# Replacements in a nanobody against Gar1

The target was the H/ACA RNA-protein complex protein Gar1 from a Thermoprotei archaeon.

Target sequence: MVFCRSFLSGVDLIRLGYFIHWTPSKKILVKMTMKKLPRLGVRVINSSGRVVGKVVDVIGPVKSPYAVVKPVRRNIDLKTYEELYIKPYFRRERK

Starting nanobody, numbered sequentially rather than by an antibody scheme: QVQLQESGGGLVEAGGSLRLSCLGSGLTFSDYVIGWFRQAPGKEREFVASIIVAIDKTNYADSVKGRFTISRDNAKNTVYLQMSSLKPEDTAVYYCAGVSSADSLVWGQGTQVTVSS

Backbone model:
């Protein structure tokens, strides 16, 4: 799978997963496909380069995790299976 | 070798019913979200219904709510789309699709549904 190419020149993004549906609490539910758990608070970006929210939780079975994303506003339009992304996180090297 | 195979399409009169099946092979559906999509000639593929198999949670496009029901049979590794009150506008090739934490999006080959007036 190739990183999103059309909207963020020079920025590498990691696919978080696919949008499934809105939760009852009005959060964005994402079926995760990335192998590492995302940091809570990381911003989530759609395929058009727009920020749609931030990760507030990771739930579900260990082998089938879901990210719960708090939207930036309630009227965000998302299509089922739309790919969603995060920016890479780099930890500072410790000594 | 994850594969999805649709079946159950055919010709039906308006107002009629049809049940589509999506059989998974090389996979266990409990790790998947399975969706049904459709594409009419000259139109974009559009979402119809989805199920989060592990928790039996469903979602539907507004155009099919109350008429279509998605369900699963764990023992048969199969997801169904029960279509009722069919309209000519439901005429399309219907595809099942799946996504899991380990894989990219996987599509079946499609099954034709034709609703005559």
């Amino acid at each position: 799978m190739v990183f999103c190419r059309s909207f963020l020149s020079g920025v590498d993004l990691i696919r978080l997963g696919y949008f499934i549906h809105w939760t009852p609490s009005k959060k964005i539910l994402v079926k995760m496909t990335m192998k590492k758990l995302p940091r809570l608070g990381v911003r989530v970006i759609n395929s058009s380069g727009r920020v749609v929210g931030k990760v507030v939780d990771v739930i579900g079975p260990v082998k089938s995790p879901y990210a719960v994303v708090k939207p930036v506003r309630r009227n965000i339009d998302l299509k089922t299976y739309e790919e969603l992304y995060i920016k890479p996180y780099f930890r500072r090297e410790r000594k | 070798q994850v594969q999805l195979q649709e079946s159950g399409g055919g010709l039906v009169e308006a107002g009629g019913s049809l049940r589509l099946s999506c059989l998974g092979s090389g996979l266990t559906f409990s790790d998947y979200v399975i969706g049904w999509f459709r594409q009419a000639p000259g139109k974009e593929r559009e979402f119809v219904a989805s199920i989060i198999v592990a928790i039996d949670k469903t979602n539907y496009a507004d155009s099919v709510k109350g008429r279509f029901t998605i369900s699963r049979d764990n023992a048969k590794n199969t997801v169904y789309l029960q279509m009722s009150s069919l309209k000519p506008e439901d005429t399309a090739v219907y595809y099942c699709a799946g996504v899991s934490s380990a894989d990219s999006l996987v599509w079946g080959q499609g099954t034709q549904v034709t609703v005559s007036s």

All structures and binding changes described here were predicted by computation, not observed in experiments.

## D31L

Introducing D31L into the nanobody sharply decreased its predicted affinity. In the parent, here the starting design, Asp31 of CDR1 formed a salt bridge and a backbone hydrogen bond with target Lys31, and a hydrogen bond with target Ser64. The variant could not be placed reliably on Gar1. Leucine can neither pair with a charge nor hydrogen-bond through its side chain, which probably made it a poor match for this polar patch.

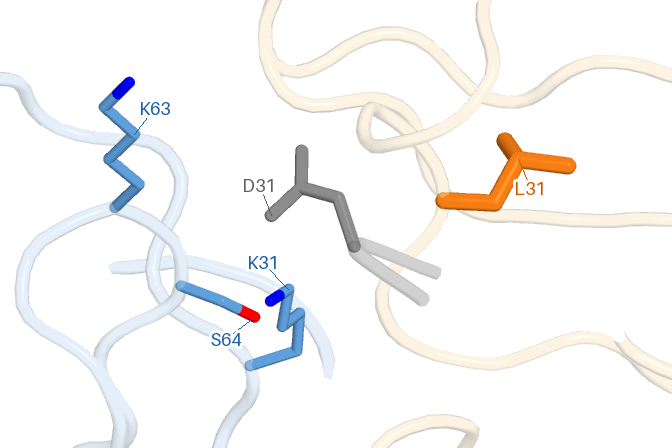
D31L laid onto the parent's pose, with the old side chain in gray, the new one in orange, and target Lys31, Lys63 and Ser64 in blue. These views use one predicted model apiece and draw its polar contacts as dashes; the text goes by what most predictions agree on, which may be fewer bonds.

## D31T and N59H

Compared with the parent, the design carrying D31T and N59H was predicted to bind more weakly. Threonine kept position 31 polar but gave up the charge that had paired with target Lys31. In CDR2, Asn59 had rested against target His21, and histidine put a larger ring there. No dependable complex emerged, and either replacement could have caused the loss.

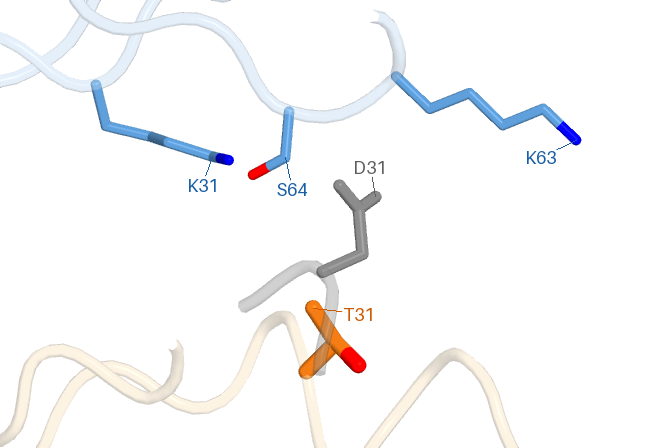
D31T superimposed on the parent's pose beside target Lys31, Lys63 and Ser64.

## G35S and S100Y

Together, G35S and S100Y weakened predicted binding. Gly35 of CDR1 had made a backbone hydrogen bond to target Tyr81, while Ser100 of CDR3 only brushed target Lys31, Met32 and Thr33. Both replacements added bulk, and even a serine might have crowded the approach of Tyr81 to the nanobody backbone. The variant's position was too uncertain to confirm that.

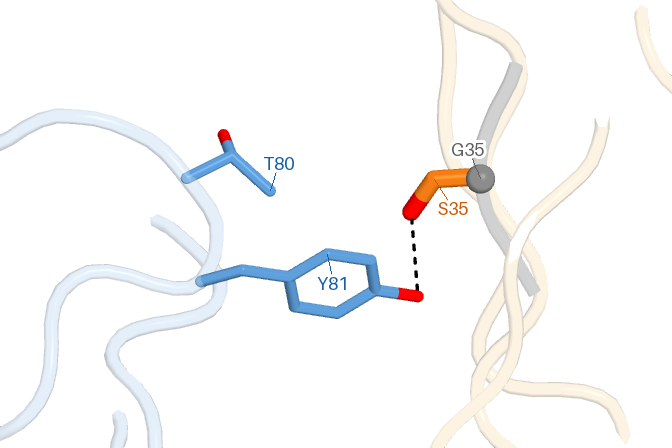
G35S with target Thr80 and Tyr81.

## V33M and V99L

Under V33M and V99L, computed affinity moved steeply downward. Val33 of CDR1 had packed against target Ile20, Lys31 and Tyr66 and made a backbone hydrogen bond to Tyr81. Val99 of CDR3 lay against target Tyr18 and Tyr81. Both replacements preserved hydrophobicity, yet the design found no convincing pose. Shape was a likely reason, since methionine and leucine reach farther than valine and lack its branch next to the backbone, but their effects could not be separated.

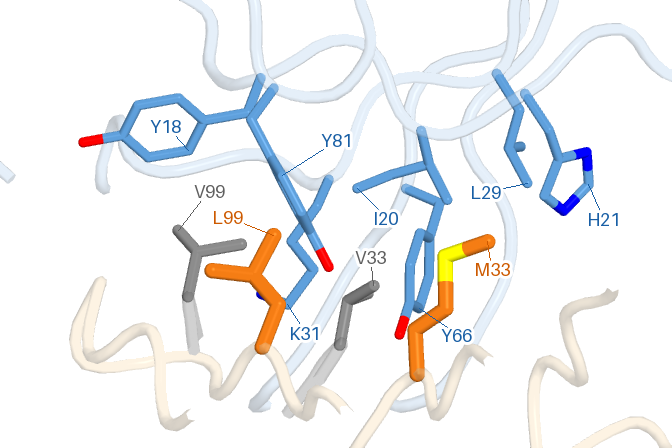
V33M and V99L among target Tyr18, Ile20, Lys31, Tyr66 and Tyr81.

## S101T

With S101T, recognition of the target was expected to improve. Ser101 of CDR3 had hydrogen-bonded to the backbone of target Lys63, whereas Thr101 packed against neighbouring Ser64 instead. Threonine keeps the hydroxyl and adds a methyl group, so better packing or a less flexible loop may have outweighed the lost bond. This design became the parent.

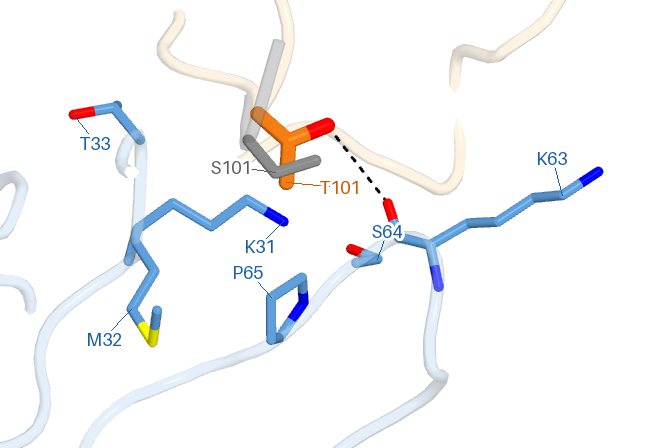
S101T with target Met32, Lys63, Ser64 and Pro65.

## V33L and S104R

The pairing of V33L with S104R greatly impaired modelled binding. In the parent, Val33 sat against target Ile20 and Tyr66 and kept its backbone bond to Tyr81, while Ser104 of CDR3 hydrogen-bonded to target Arg15. The variant had no trustworthy binding arrangement. Leucine may have overfilled the valine's space, or Arg104 may have been repelled by the like charge of target Arg15.

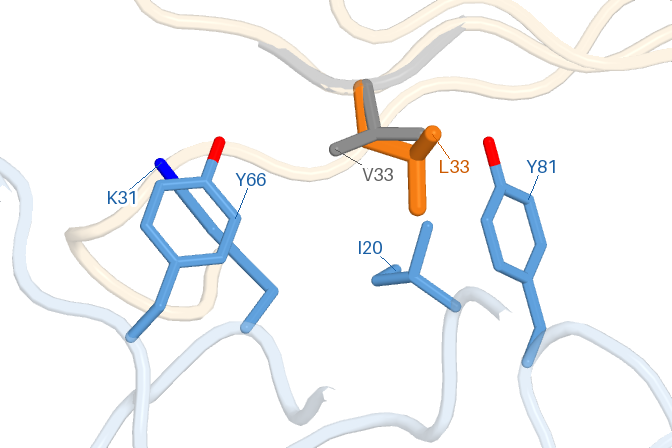
V33L laid onto the parent's pose among target Ile20, Lys31, Tyr66 and Tyr81.

## T101V

Introducing T101V cut predicted affinity severely. Thr101 had packed against target Ser64, but with valine the nanobody could no longer be positioned with confidence. The two side chains are nearly the same shape, with a methyl in place of the hydroxyl. That pointed to a need for polarity here, although the parent's packing contact alone did not explain so large a loss.

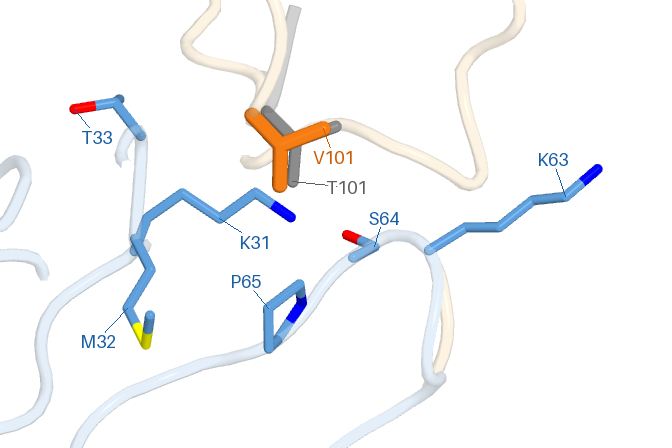
T101V near target Met32, Lys63, Ser64 and Pro65.

## G98M

Set against the parent, the G98M design was predicted to bind far more weakly. Gly98 of CDR3 had only grazed target Tyr81, and the methionine variant gave no reliable complex. There was little direct contact to lose, so perhaps the long side chain had no room, or the loop needed a backbone conformation that glycine adopts more easily.

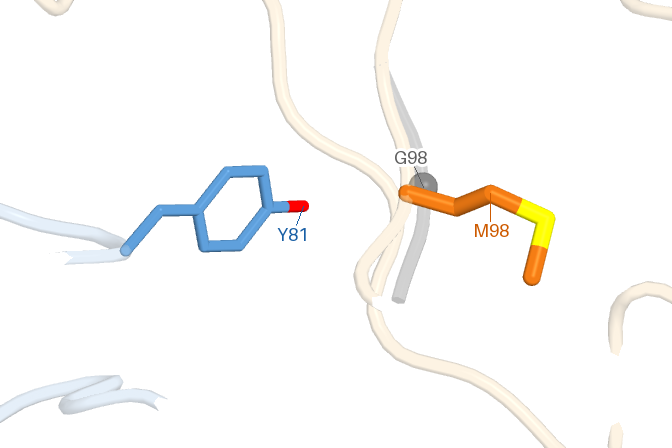
G98M overlaid on the parent's pose next to target Tyr81.

## S100V and T101A

S100V with T101A weakened computed binding by a wide margin. Ser100 had made only glancing contact with target Lys31 and Thr33, while Thr101 leaned on target Ser64. The replacements stripped the hydroxyls from adjacent CDR3 residues and left the binding mode unresolved. The result fitted a preference for a polar residue at 101, though Val100 could also have contributed.

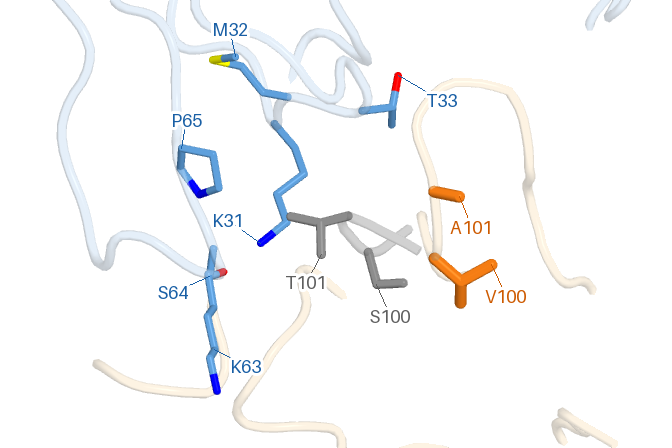
S100V and T101A laid onto the parent's pose, with target Lys31, Thr33, Ser64 and Pro65.

## I52L and T101S

Under I52L and T101S, predicted affinity fell a long way. Ile52 of CDR2 had packed against target Tyr66, and Thr101 against target Ser64; the variant's contacts could not be established. Restoring serine undid the earlier gain, but this loss was larger than that gain had been. That suggested leucine also carried a cost, perhaps because its different branching fitted the tyrosine ring less well.

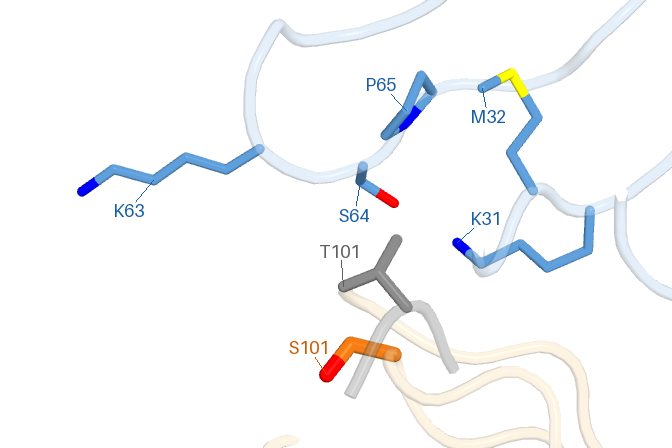
T101S superimposed on the parent's pose near target Lys63, Ser64 and Pro65.

## K57S and S104G

With K57S and S104G, recognition of Gar1 was predicted to improve greatly. Lys57 of CDR2 had just reached target His21, and Ser57 made no lasting contact. Gly104 gave up the serine's hydrogen bond to target Arg15 and only skimmed target Tyr18 and Thr33.

The new interactions appeared at the nanobody's Thr101, which now hydrogen-bonded to the backbone of target Met32 and packed against Pro65. Glycine may have let CDR3 settle into a better position, and removing a lysine may have eased the approach to a target rich in basic residues. Neither replacement was tried alone, and both joined S101T in the new parent.

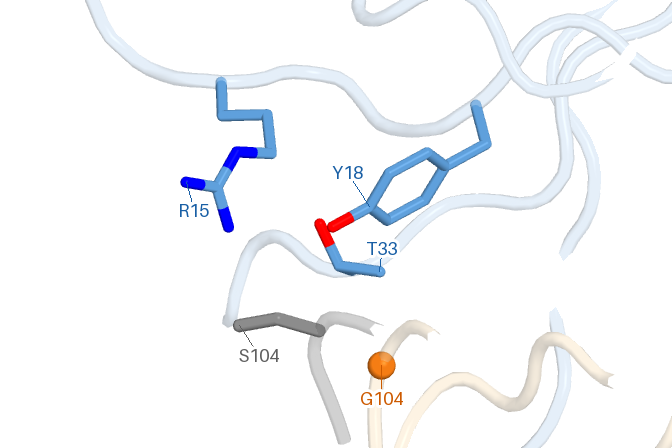
S104G with target Arg15, Tyr18 and Thr33.

## I52M

The I52M replacement impaired predicted binding. Ile52 had rested on target Tyr66, and Met52 kept that contact while also reaching target Leu29. The contacts therefore did not account for the loss. One possibility was that holding a flexible methionine in place cost more than the extra packing returned.

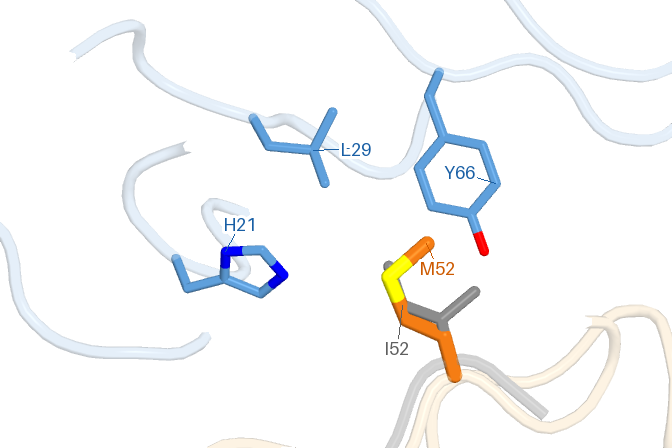
I52M beside target His21, Leu29 and Tyr66.

## V99Y

Introducing V99Y into CDR3 greatly decreased the expected affinity. In this parent, Val99 nestled among target Tyr18, Lys31 and Tyr81. The tyrosine variant could not be seated convincingly, probably because its ring was too large for the space between those side chains. The earlier loss in the design containing V99L was consistent with a tight fit here.

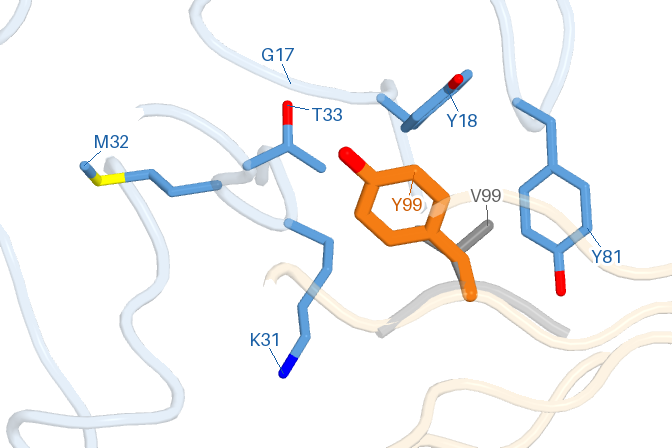
V99Y overlaid on the parent's pose among target Tyr18, Lys31 and Tyr81.

## T101N

Relative to the parent, the T101N design was computed to bind much more weakly. Thr101 had combined a hydrogen bond to the backbone of target Met32 with packing against Pro65, and asparagine yielded no well-defined complex. Since asparagine can also hydrogen-bond, polarity alone seemed insufficient. The site appeared to favor threonine's compact arrangement of hydroxyl and methyl.

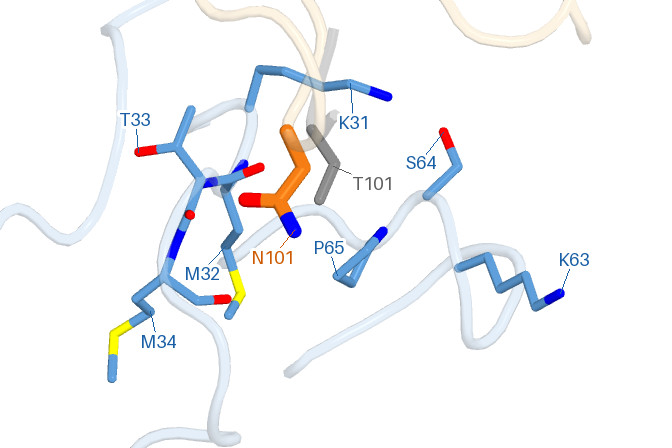
T101N laid onto the parent's pose, with target Met32, Thr33, Ser64 and Pro65.

## A97L and T101H

A97L and T101H together weakened modelled binding. In CDR3, Leu97 retained the alanine's backbone hydrogen bond and packing with target Tyr81. His101 kept the bond to the backbone of target Met32 and the contact with Pro65, added a backbone hydrogen bond to Lys35, and packed against Lys35 and Lys63.

Elsewhere, nanobody Asp31 gained a backbone hydrogen bond to target Ser64, and Val33 and Ile52 gained packing against target Tyr81 and His21, respectively. These richer contacts did not explain the result, though accommodating the larger side chains may have introduced strain.

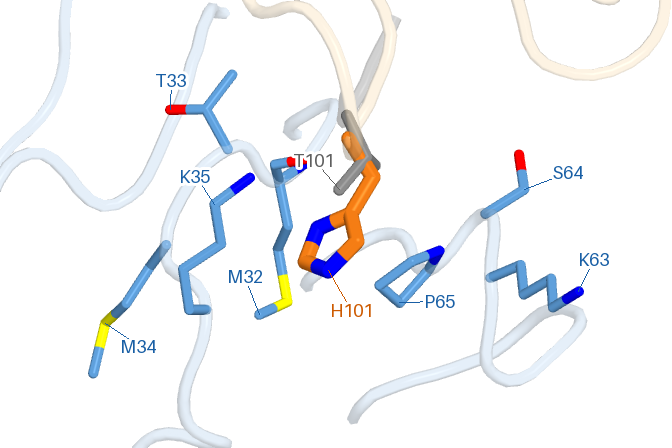
T101H among target Met32, Lys35, Lys63 and Pro65.

## I34L and A97R

Under I34L and A97R, predicted affinity moved downward. Position 34 of CDR1 made only marginal contact with target Tyr81 before and after, and Arg97 kept the alanine's backbone hydrogen bond and packing with that tyrosine. The unchanged contacts offered no explanation. A bulky, charged residue at 97 may have been costly, or Leu34 may have disturbed the nanobody's own packing.

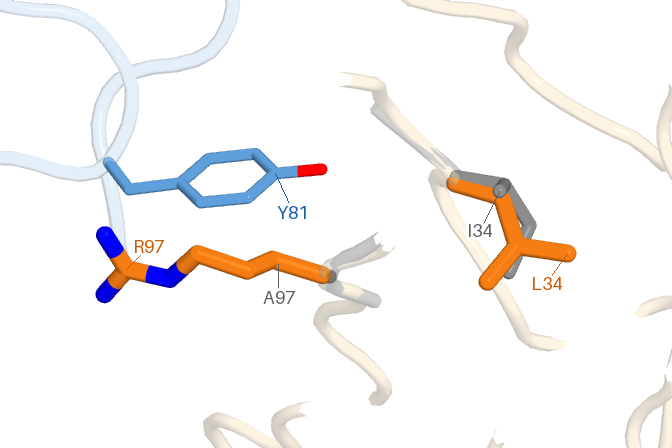
I34L and A97R with target Tyr81.

## The design with K57S, S101T and S104G

The best design carried K57S, S101T and S104G. It was predicted to bind far better than the starting nanobody, with moderate confidence in the modelled interface.

Final sequence: QVQLQESGGGLVEAGGSLRLSCLGSGLTFSDYVIGWFRQAPGKEREFVASIIVAIDSTNYADSVKGRFTISRDNAKNTVYLQMSSLKPEDTAVYYCAGVSTADGLVWGQGTQVTVSS

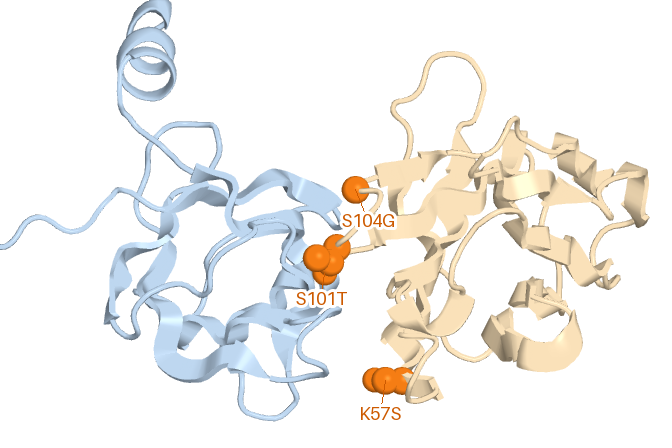
The whole final complex, with Gar1 in pale blue, the nanobody in pale orange and the side chains that differ from the start as orange spheres.

The predictions favored a close fit around target Tyr81, which made hydrogen bonds with the nanobody backbone at Val33, Gly35 and Ala97 and packed against Phe37, Ala97, Val99 and Leu105. Compact, branched hydrophobic residues suited the nearby strands, with Val33 on target Ile20 and Tyr66, Ile52 on Tyr66, and Val99 on Tyr18 and Lys31. Nanobody Asn59 met target His21, while framework Phe37 and Phe47 covered target Thr80 and Glu44 formed a salt bridge with target Lys79.

Threonine was preferred at 101, where it could both hydrogen-bond and pack. Aspartate remained the best residue tried at 31, although only its backbone bond persisted in the final model. Ser57 and Gly104 were favored as a pair despite making little contact themselves.

The predictions argued against hydrophobic replacements at 31 or 101 and against bulky residues at 98 or 99. Designs that enlarged 33, 35 or 97 also lost ground, though always alongside another replacement. Overall, they favored small, well-fitting side chains over larger ones, even when the larger ones touched more of Gar1.